A nanobody against a DUF721 domain-containing protein

The site on this DUF721 domain-containing protein from Planctomycetaceae posed a mixed chemical problem. Its largely helical surface set a tyrosine and leucines among acidic side chains, so a binder had to cover greasy groups without stranding the neighbouring charges away from water. All structures and outcomes here were computed, and none was measured in a laboratory.

Target sequence: MDDLSAGRPLRVSSVMRQLVRTRGIAEESAQAHLDQMWKKTAGERVAKVSWVRKLREGVLEIAVRNGGILEELTCYLKHDLLTELQQNYPDQKISSLKFVRVNQG

Starting nanobody: EVQLVESGGGLVQAGGSLRLSCAASGRTSGIRTMGWFRQAPGKERTFVARINWATGTAYYADSVKGRFTISRDNAKNTVYLQMNSLKPEDTAIYYCAADVKKLDGSLELYWGQGTQVTVSS

Predicted complex (target, then binder):
């Protein structure tokens, strides 16, 4: 009997809730490390209006709430930033940057 | 840190040409990329062209591709923008920009004061 085909909802749900809570704490710590990496690389001016959304499959996704800064990042700074991230944080295995505009008040 | 001085702007008829220059001084060893943005009256500053300082690879906004050429002289810490087939839509203040690695390891974008390009029809 494969474990994948047999779920015991009540007991599995309890373990999954504890695993999700523990994973949530670990993801918050990992998020803080990624945000610090971004701030150190991009500098305070950019970091004030931007933050890491996620890092998945080598793609570092950055939310940006300023149109002018988004233009600078997308059109001008992207390659230099990626180079610095790859040189200084090779363990993160970053292969590309993605900038997304977000609506923030 | 890094200071940028643009020159070569002016008034030109449509179809004409201008060559802009931007000289960098100060801590130029940190320069990673140099290039140009422009700002037309009442509009936001937009990207024009950049050149990777180490490799010489150039990138252009679609609106200028084929008409503008960016080049560099590493010995003079100078970047050039050759603007051909100018159109009235190219009228703007042209700003030199340099992306520089600071001593703390971060990147920062430095700006020149701008040079006016006016293309009359």
């Amino acid at each position: 009997m494969d474990d994948l085909s047999a779920g015991r909802p009540l007991r599995v749900s309890s373990v999954m809730r504890q695993l999700v809570r523990t994973r949530g704490i670990a993801e918050e710590s990992a998020q803080a490390h990624l945000d610090q990496m971004w701030k150190k690389t991009a500098g305070e001016r950019v970091a004030k209006v931007s933050w890491v959304r996620k890092l998945r499959e080598g793609v570092l996704e950055i939310a940006v709430r300023n149109g002018g800064i988004l233009e600078e990042l997308t059109c001008y700074l992207k390659h230099d930033l990626l180079t610095e991230l790859q040189q200084n944080y090779p363990d993160q295995k970053i292969s590309s940057l993605k900038f997304v505009r977000v609506n923030q008040g | 840190e890094v200071q940028l001085v643009e020159s070569g702007g002016g008034l030109v008829q449509a179809g004409g040409s201008l060559r802009l220059s931007c000289a960098a001084s100060g801590r130029t060893s940190g320069i990673r990329t140099m290039g140009w943005f422009r700002q037309a009256p009442g509009k936001e500053r937009t990207f024009v062209a950049r050149i990777n300082w180490a490799t010489g690879t150039a990138y252009y906004a679609d609106s200028v591709k084929g008409r503008f050429t960016i080049s560099r002289d590493n010995a003079k810490n100078t970047v050039y923008l050759q603007m051909n087939s100018l159109k009235p839509e190219d009228t703007a203040i042209y700003y030199c920009a340099a992306d520089v690695k600071k001593l703390d390891g971060s990147l920062e974008l430095y700006w020149g004061q701008g040079t006016q390009v006016t293309v009359s029809s």

Residues are numbered sequentially along each chain, without an antibody numbering scheme. In the starting model, the nanobody surrounded the target's Tyr76 with framework residues and all three of its binding loops, CDR1, CDR2 and CDR3. Its Arg32 and Lys101 formed salt bridges with the target's Glu84. Each candidate was made from the best design so far and compared with it.

Candidate 1. With R50I, predicted engagement with the target faded sharply. The binder's Arg50, in CDR2, had lain against the target's Tyr76 and hydrogen-bonded to His79 and the backbone of Cys75. Isoleucine is shorter and has no side-chain donors, so losing that reach and polarity was a plausible cause, although the variant could not be placed reliably on the target. The starting design stayed.

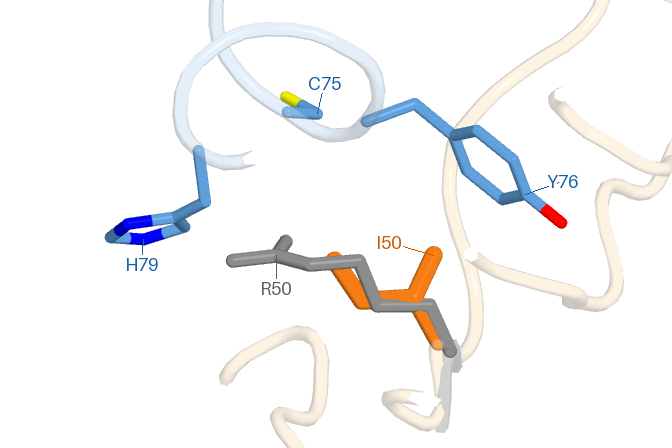
R50I overlaid on the earlier pose near target Cys75, Tyr76 and His79, with the old side chain gray, the new one orange and target residues blue. Only one of the repeated predictions is pictured each time, with dashes for its possible hydrogen bonds; some don't hold up in repeat predictions, and the text doesn't count them.

Candidate 2. T33S+G35A+L107F was dropped, with much weaker binding predicted. In the binder's CDR1, Thr33 and Gly35 had both met the target's Tyr76, and Thr33 had hydrogen-bonded to Asp80. Leu107, in CDR3, had covered the target's Asp80, Leu81 and Glu84 while making a backbone hydrogen bond with Thr41. The mutations removed one methyl group, added another and introduced a ring. No dependable pose emerged, and the old contacts did not explain why.

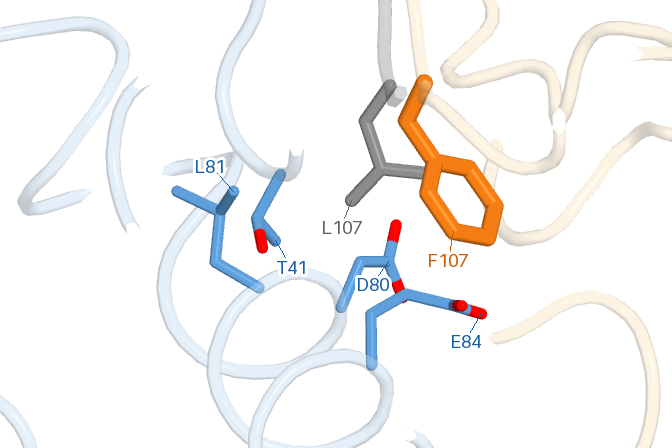
L107F overlaid on the earlier pose near target Thr41, Asp80, Leu81 and Glu84.

Candidate 3. For R50E+A97G+D99N, the computed verdict was strongly detrimental. In the binder's CDR3, Ala97 had touched the target's Tyr76, and Asp99 had sat against Leu77 and Asp80. Asparagine removed one negative charge, but glutamate at position 50 introduced another near this acidic surface, and glycine may have loosened the loop. Without a credible pose, these effects could not be separated, and the candidate was discarded.

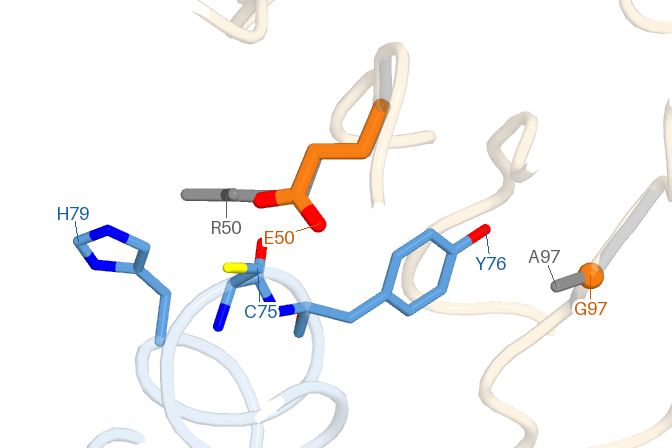
R50E and A97G overlaid on the earlier pose near target Cys75, Tyr76 and His79.

Candidate 4. With G35A+N52S+D99N, the modelled complex seemed more tightly bound. The binder's Asp99 had placed a negative charge beside the target's Asp80. Asn99 instead hydrogen-bonded to Asp80, kept the contact with Leu77, and added packing and a backbone hydrogen bond with Tyr76. The binder's Ala35 rested against Tyr76 where glycine had offered a backbone hydrogen bond, while position 52 in CDR2 had no lasting contact before or after. Elsewhere, Arg50 lost its hydrogen bond to the target's His79. Relief of charge repulsion was an attractive explanation, but this candidate could not apportion the credit. All three mutations were carried forward.

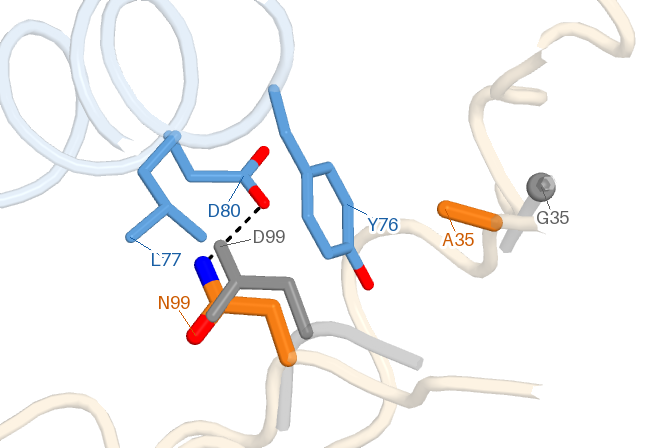
D99N and G35A beside target Tyr76, Leu77 and Asp80.

Candidate 5. With T33S, predicted engagement intensified greatly. The binder's Ser33 kept threonine's contacts with the target's Tyr76 and Asp80 and added another hydrogen bond to Tyr76. Removing the methyl group probably let the hydroxyl settle into a better position. The neighbours shifted too: the binder's Arg50 gave up its bond to the target's Cys75 backbone but formed a salt bridge with Asp80, and both Arg50 and Tyr59 came to rest on His79. The binder's Ala97 largely withdrew from Tyr76. This became the best design so far.

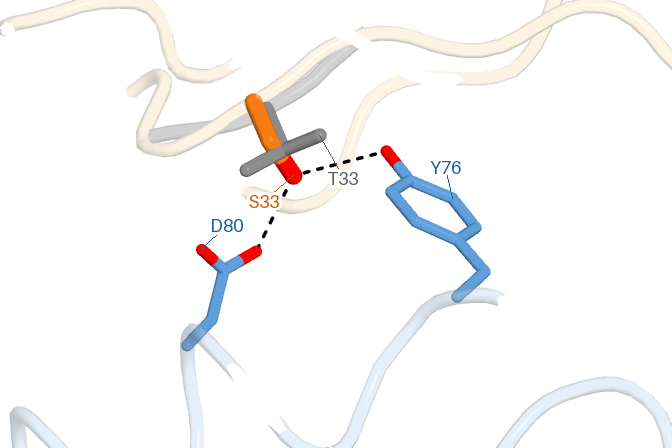
T33S beside target Tyr76 and Asp80.

Candidate 6. M34L+R50W+K101N was dropped, as it was expected to bind far less well. The binder's Met34, in CDR1, had only grazed the target's Tyr76, but Arg50 and Lys101 had formed salt bridges with Asp80 and Glu84, respectively. Neither tryptophan nor asparagine carries a positive charge. Losing both pairings offered a likely explanation, though the pose was too uncertain to confirm it.

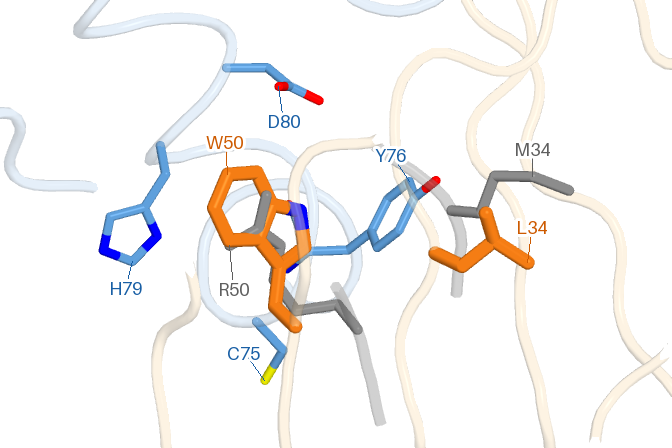
R50W and M34L near target Cys75, Tyr76, His79 and Asp80.

Candidate 7. The prediction for S33Q+R50E+G105A was heavily unfavourable. Glutamine lengthened the binder's side chain where Ser33 had fitted closely against the target's Tyr76 and Asp80, and glutamate reversed the charge that had paired with Asp80. The binder's Gly105, in CDR3, had merely brushed the target's Lys40. Crowding and repulsion were both plausible, but no trustworthy pose resulted and nothing was kept.

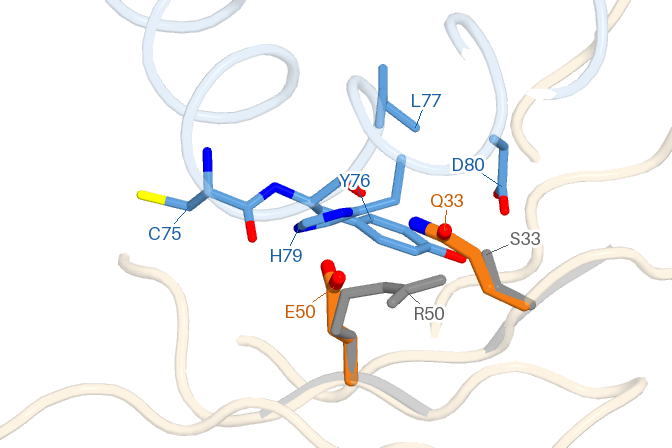
R50E and S33Q overlaid on the earlier pose near target Tyr76, His79 and Asp80.

Candidate 8. With A54S, the complex seemed about as tightly bound in the model. This CDR2 position made no sustained contact as either alanine or serine, so the added hydroxyl apparently had no target partner. The binder's Tyr59 lost its packing against the target's His79 at little evident cost. The mutation was not retained.

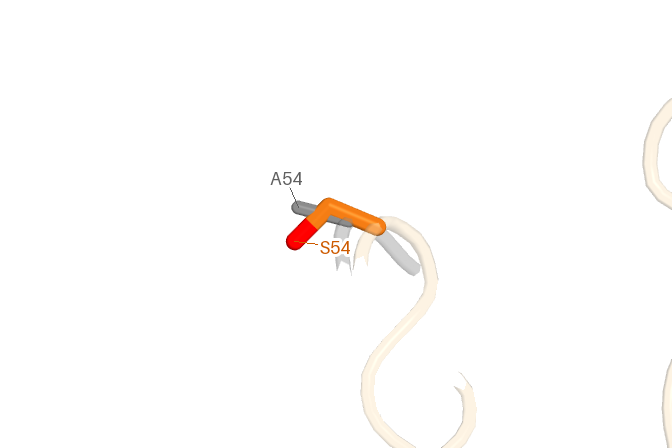
A54S, with no target residue near enough to be drawn.

Candidate 9. With M34V+L107R+L109F, predicted engagement fell steeply. The binder's Met34 had been marginal to the interface, whereas its two CDR3 leucines covered a broad area. Leu107 lay over the target's Asp80, Leu81 and Glu84, and Leu109 over Arg45, Glu72, Tyr76 and Leu77. Arginine may have been uncomfortable against Leu81 despite the nearby acids, or phenylalanine too bulky at 109. No reliable pose settled the matter, and the candidate was set aside.

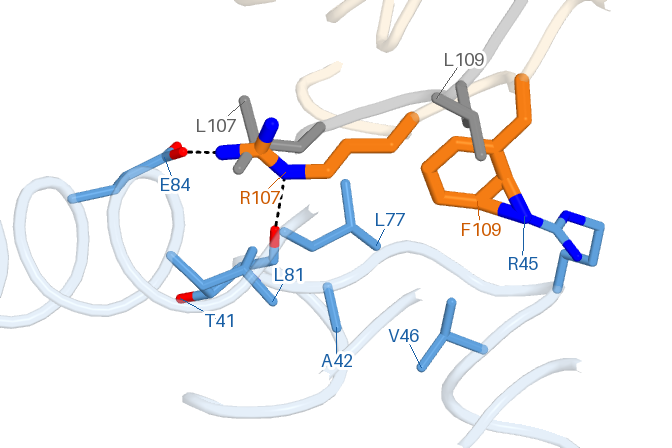
L107R and L109F near target Thr41, Arg45, Leu77, Leu81 and Glu84.

Candidate 10. L107H brought no clear gain or loss in predicted binding. The binder's His107 preserved the backbone hydrogen bond with the target's Thr41 and the packing on Asp80, Leu81 and Glu84, and it also leaned on Thr41. Elsewhere, packing was lost between the binder's Arg50 and the target's His79, and between Asn99 and Tyr76. Position 107 evidently had room for a ring, but leucine stayed.

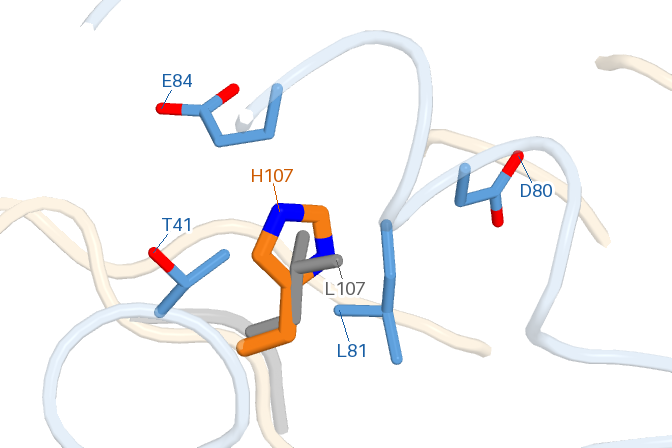
L107H beside target Thr41, Asp80, Leu81 and Glu84.

Candidate 11. For S33L+G105H+L107V, the computed verdict was severely detrimental. Leucine removed the binder hydroxyl that had served the target's Tyr76 and Asp80. Histidine added bulk near the target's Lys40, and valine offered less reach toward Leu81 and Glu84. Any of these could have contributed, and the variant found no convincing pose. It was discarded.

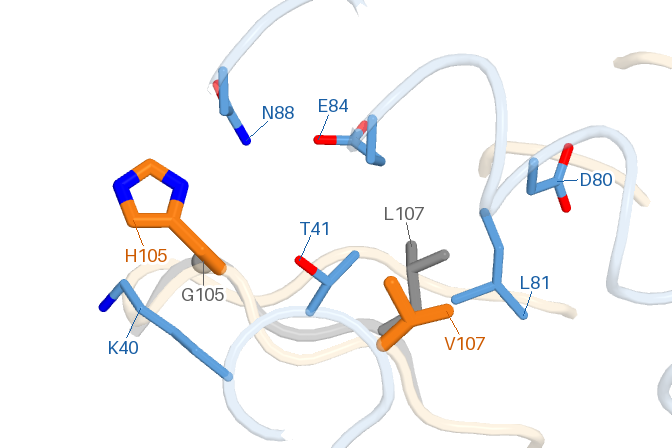
L107V and G105H overlaid on the earlier pose near target Lys40, Thr41, Leu81 and Glu84.

Candidate 12. With S33N+N99V+K101A, the modelled complex seemed much more loosely bound. The binder's Ser33 and Asn99 had both hydrogen-bonded to the target's Asp80, and Lys101 had paired with Glu84. Valine and alanine could not supply those side-chain interactions, and asparagine at 33 needed more room than serine. The acids were probably left short of partners, although the pose was uncertain. None of the mutations was kept.

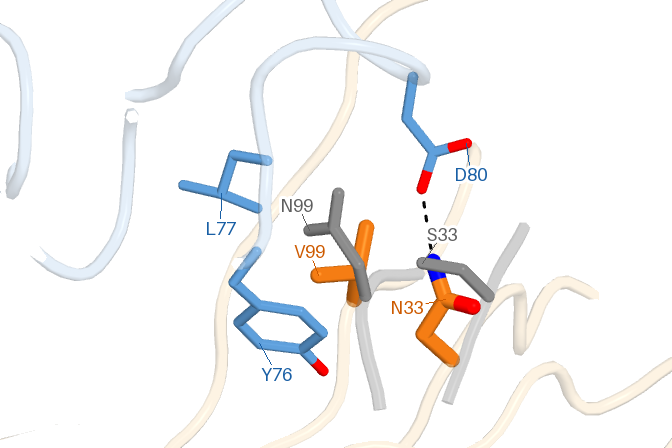
N99V and S33N near target Tyr76, Leu77 and Asp80.

Candidate 13. With R32K+S33T+N99G, expected engagement weakened markedly. Lysine kept the CDR1 charge that had paired with the target's Glu84, but with a shorter reach. Threonine undid the gain-producing change of candidate 5, and glycine removed the binder amide that had met Asp80. The last two were the likelier causes, but the variant could not be positioned with confidence and was rejected.

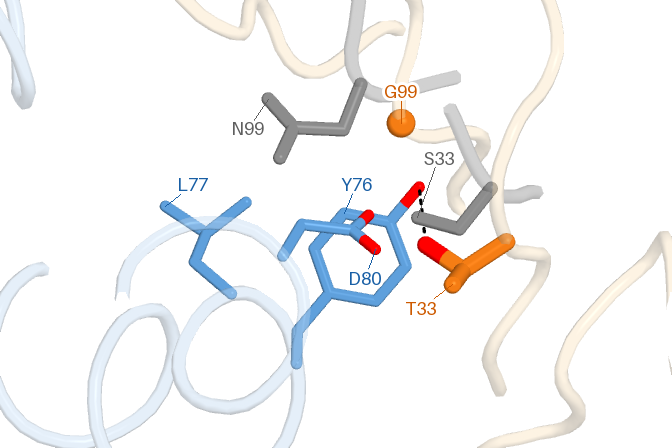
S33T and N99G near target Tyr76, Leu77 and Asp80.

Candidate 14. T55S+Y59N+L107F was a keeper, with stronger binding predicted. The binder's Phe107 retained leucine's backbone hydrogen bond with the target's Thr41 and its packing on Asp80, Leu81 and Glu84. In CDR2, position 55 still had no regular contact, and Asn59 only skimmed the target's His79, where tyrosine had packed. The binder's Arg32 lost its salt bridge with Glu84. A broader nonpolar face at 107 may have helped, but the contacts did not account for the gain or single out one mutation. Notably, the new best design so far contained all three mutations of candidate 2, which showed how much their effect depended on the surrounding sequence.

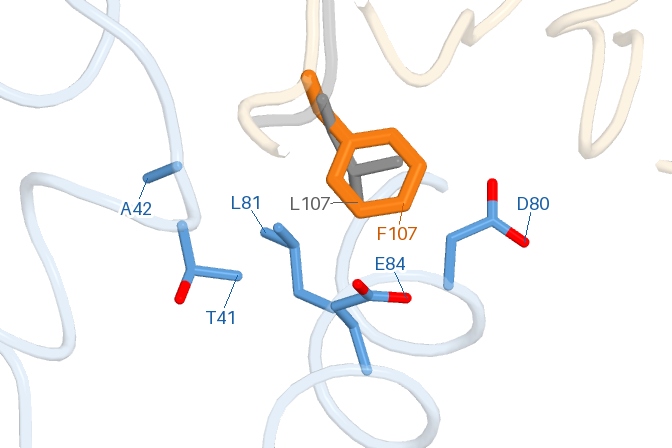
L107F beside target Thr41, Asp80, Leu81 and Glu84.

Candidate 15. For A97M, the prediction was strongly unfavourable. The binder's Ala97 had scarcely reached the target's Tyr76, and methionine packed against it, but the binder's Asn99 lost its backbone hydrogen bond to that same tyrosine. The longer side chain probably crowded an already well-fitted arrangement, so the added contact came at a net cost. Alanine stayed.

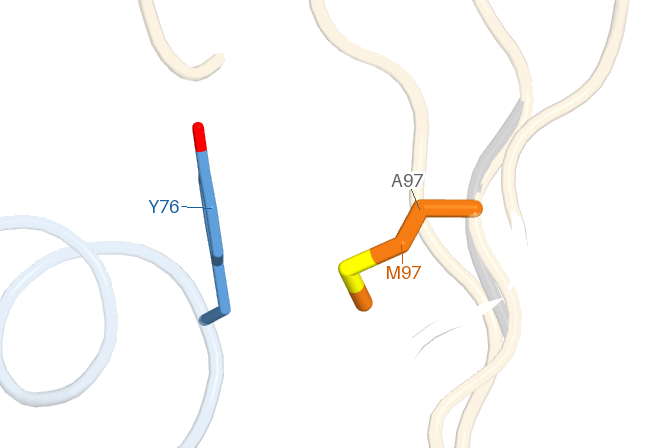
A97M beside target Tyr76, with the earlier binder overlaid on the new pose.

Candidate 16. With N99D, the complex seemed far more loosely bound in the model. The binder's Asp99 kept the backbone hydrogen bond to the target's Tyr76 and the contact with Leu77, but it lost the packing on Tyr76 and exchanged a hydrogen bond to Asp80 for a close approach of like charges. The binder's Phe107 also lost its backbone bond with the target's Thr41, and new contacts from Arg32 and Arg50 did not compensate. This reversal isolated the value of Asn99, which was retained, and pointed to repulsion as the reason.

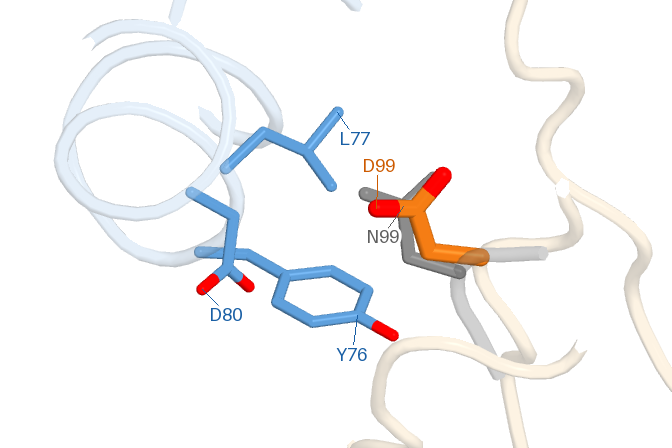
N99D beside target Tyr76, Leu77 and Asp80.

The best design overall was candidate 14, carrying T33S+G35A+N52S+T55S+Y59N+D99N+L107F. Its interface was modelled with confidence, and it was predicted to bind far better than the starting nanobody.

Final nanobody: EVQLVESGGGLVQAGGSLRLSCAASGRTSGIRSMAWFRQAPGKERTFVARISWASGTANYADSVKGRFTISRDNAKNTVYLQMNSLKPEDTAIYYCAANVKKLDGSFELYWGQGTQVTVSS

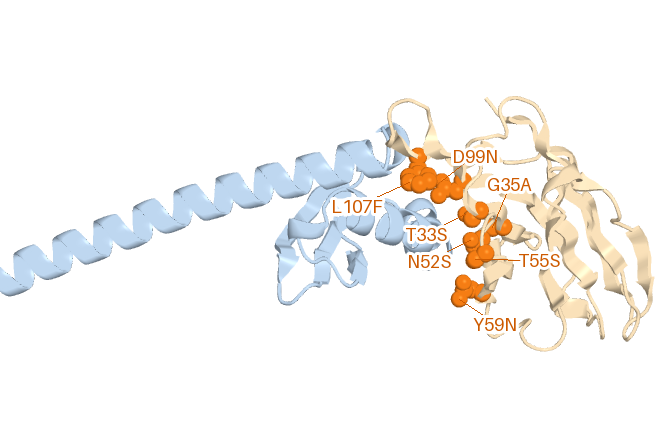
The whole final complex, with the target pale blue, the binder pale orange and side chains that differ from the start as orange spheres.

The predictions favoured a binder that enclosed the target's Tyr76 closely. Small residues at binder positions 33, 35 and 97 suited that space, while the framework's Phe37, Phe47 and Trp111, together with Leu109, covered the stretch from Glu71 to Leu77. The target's Asp80 was best served by a small hydroxyl at 33, a neutral amide at 99 and arginine at 50, each supported by a single mutation. The binder's Lys101 paired with Glu84, although it was never tested alone. Position 107 accepted leucine, histidine or phenylalanine over the target's Leu81, with its backbone bonded to Thr41. The predictions argued against a negative charge beside Asp80, against replacing Arg50, and against extra bulk at 33 or 97, even when that bulk added a contact.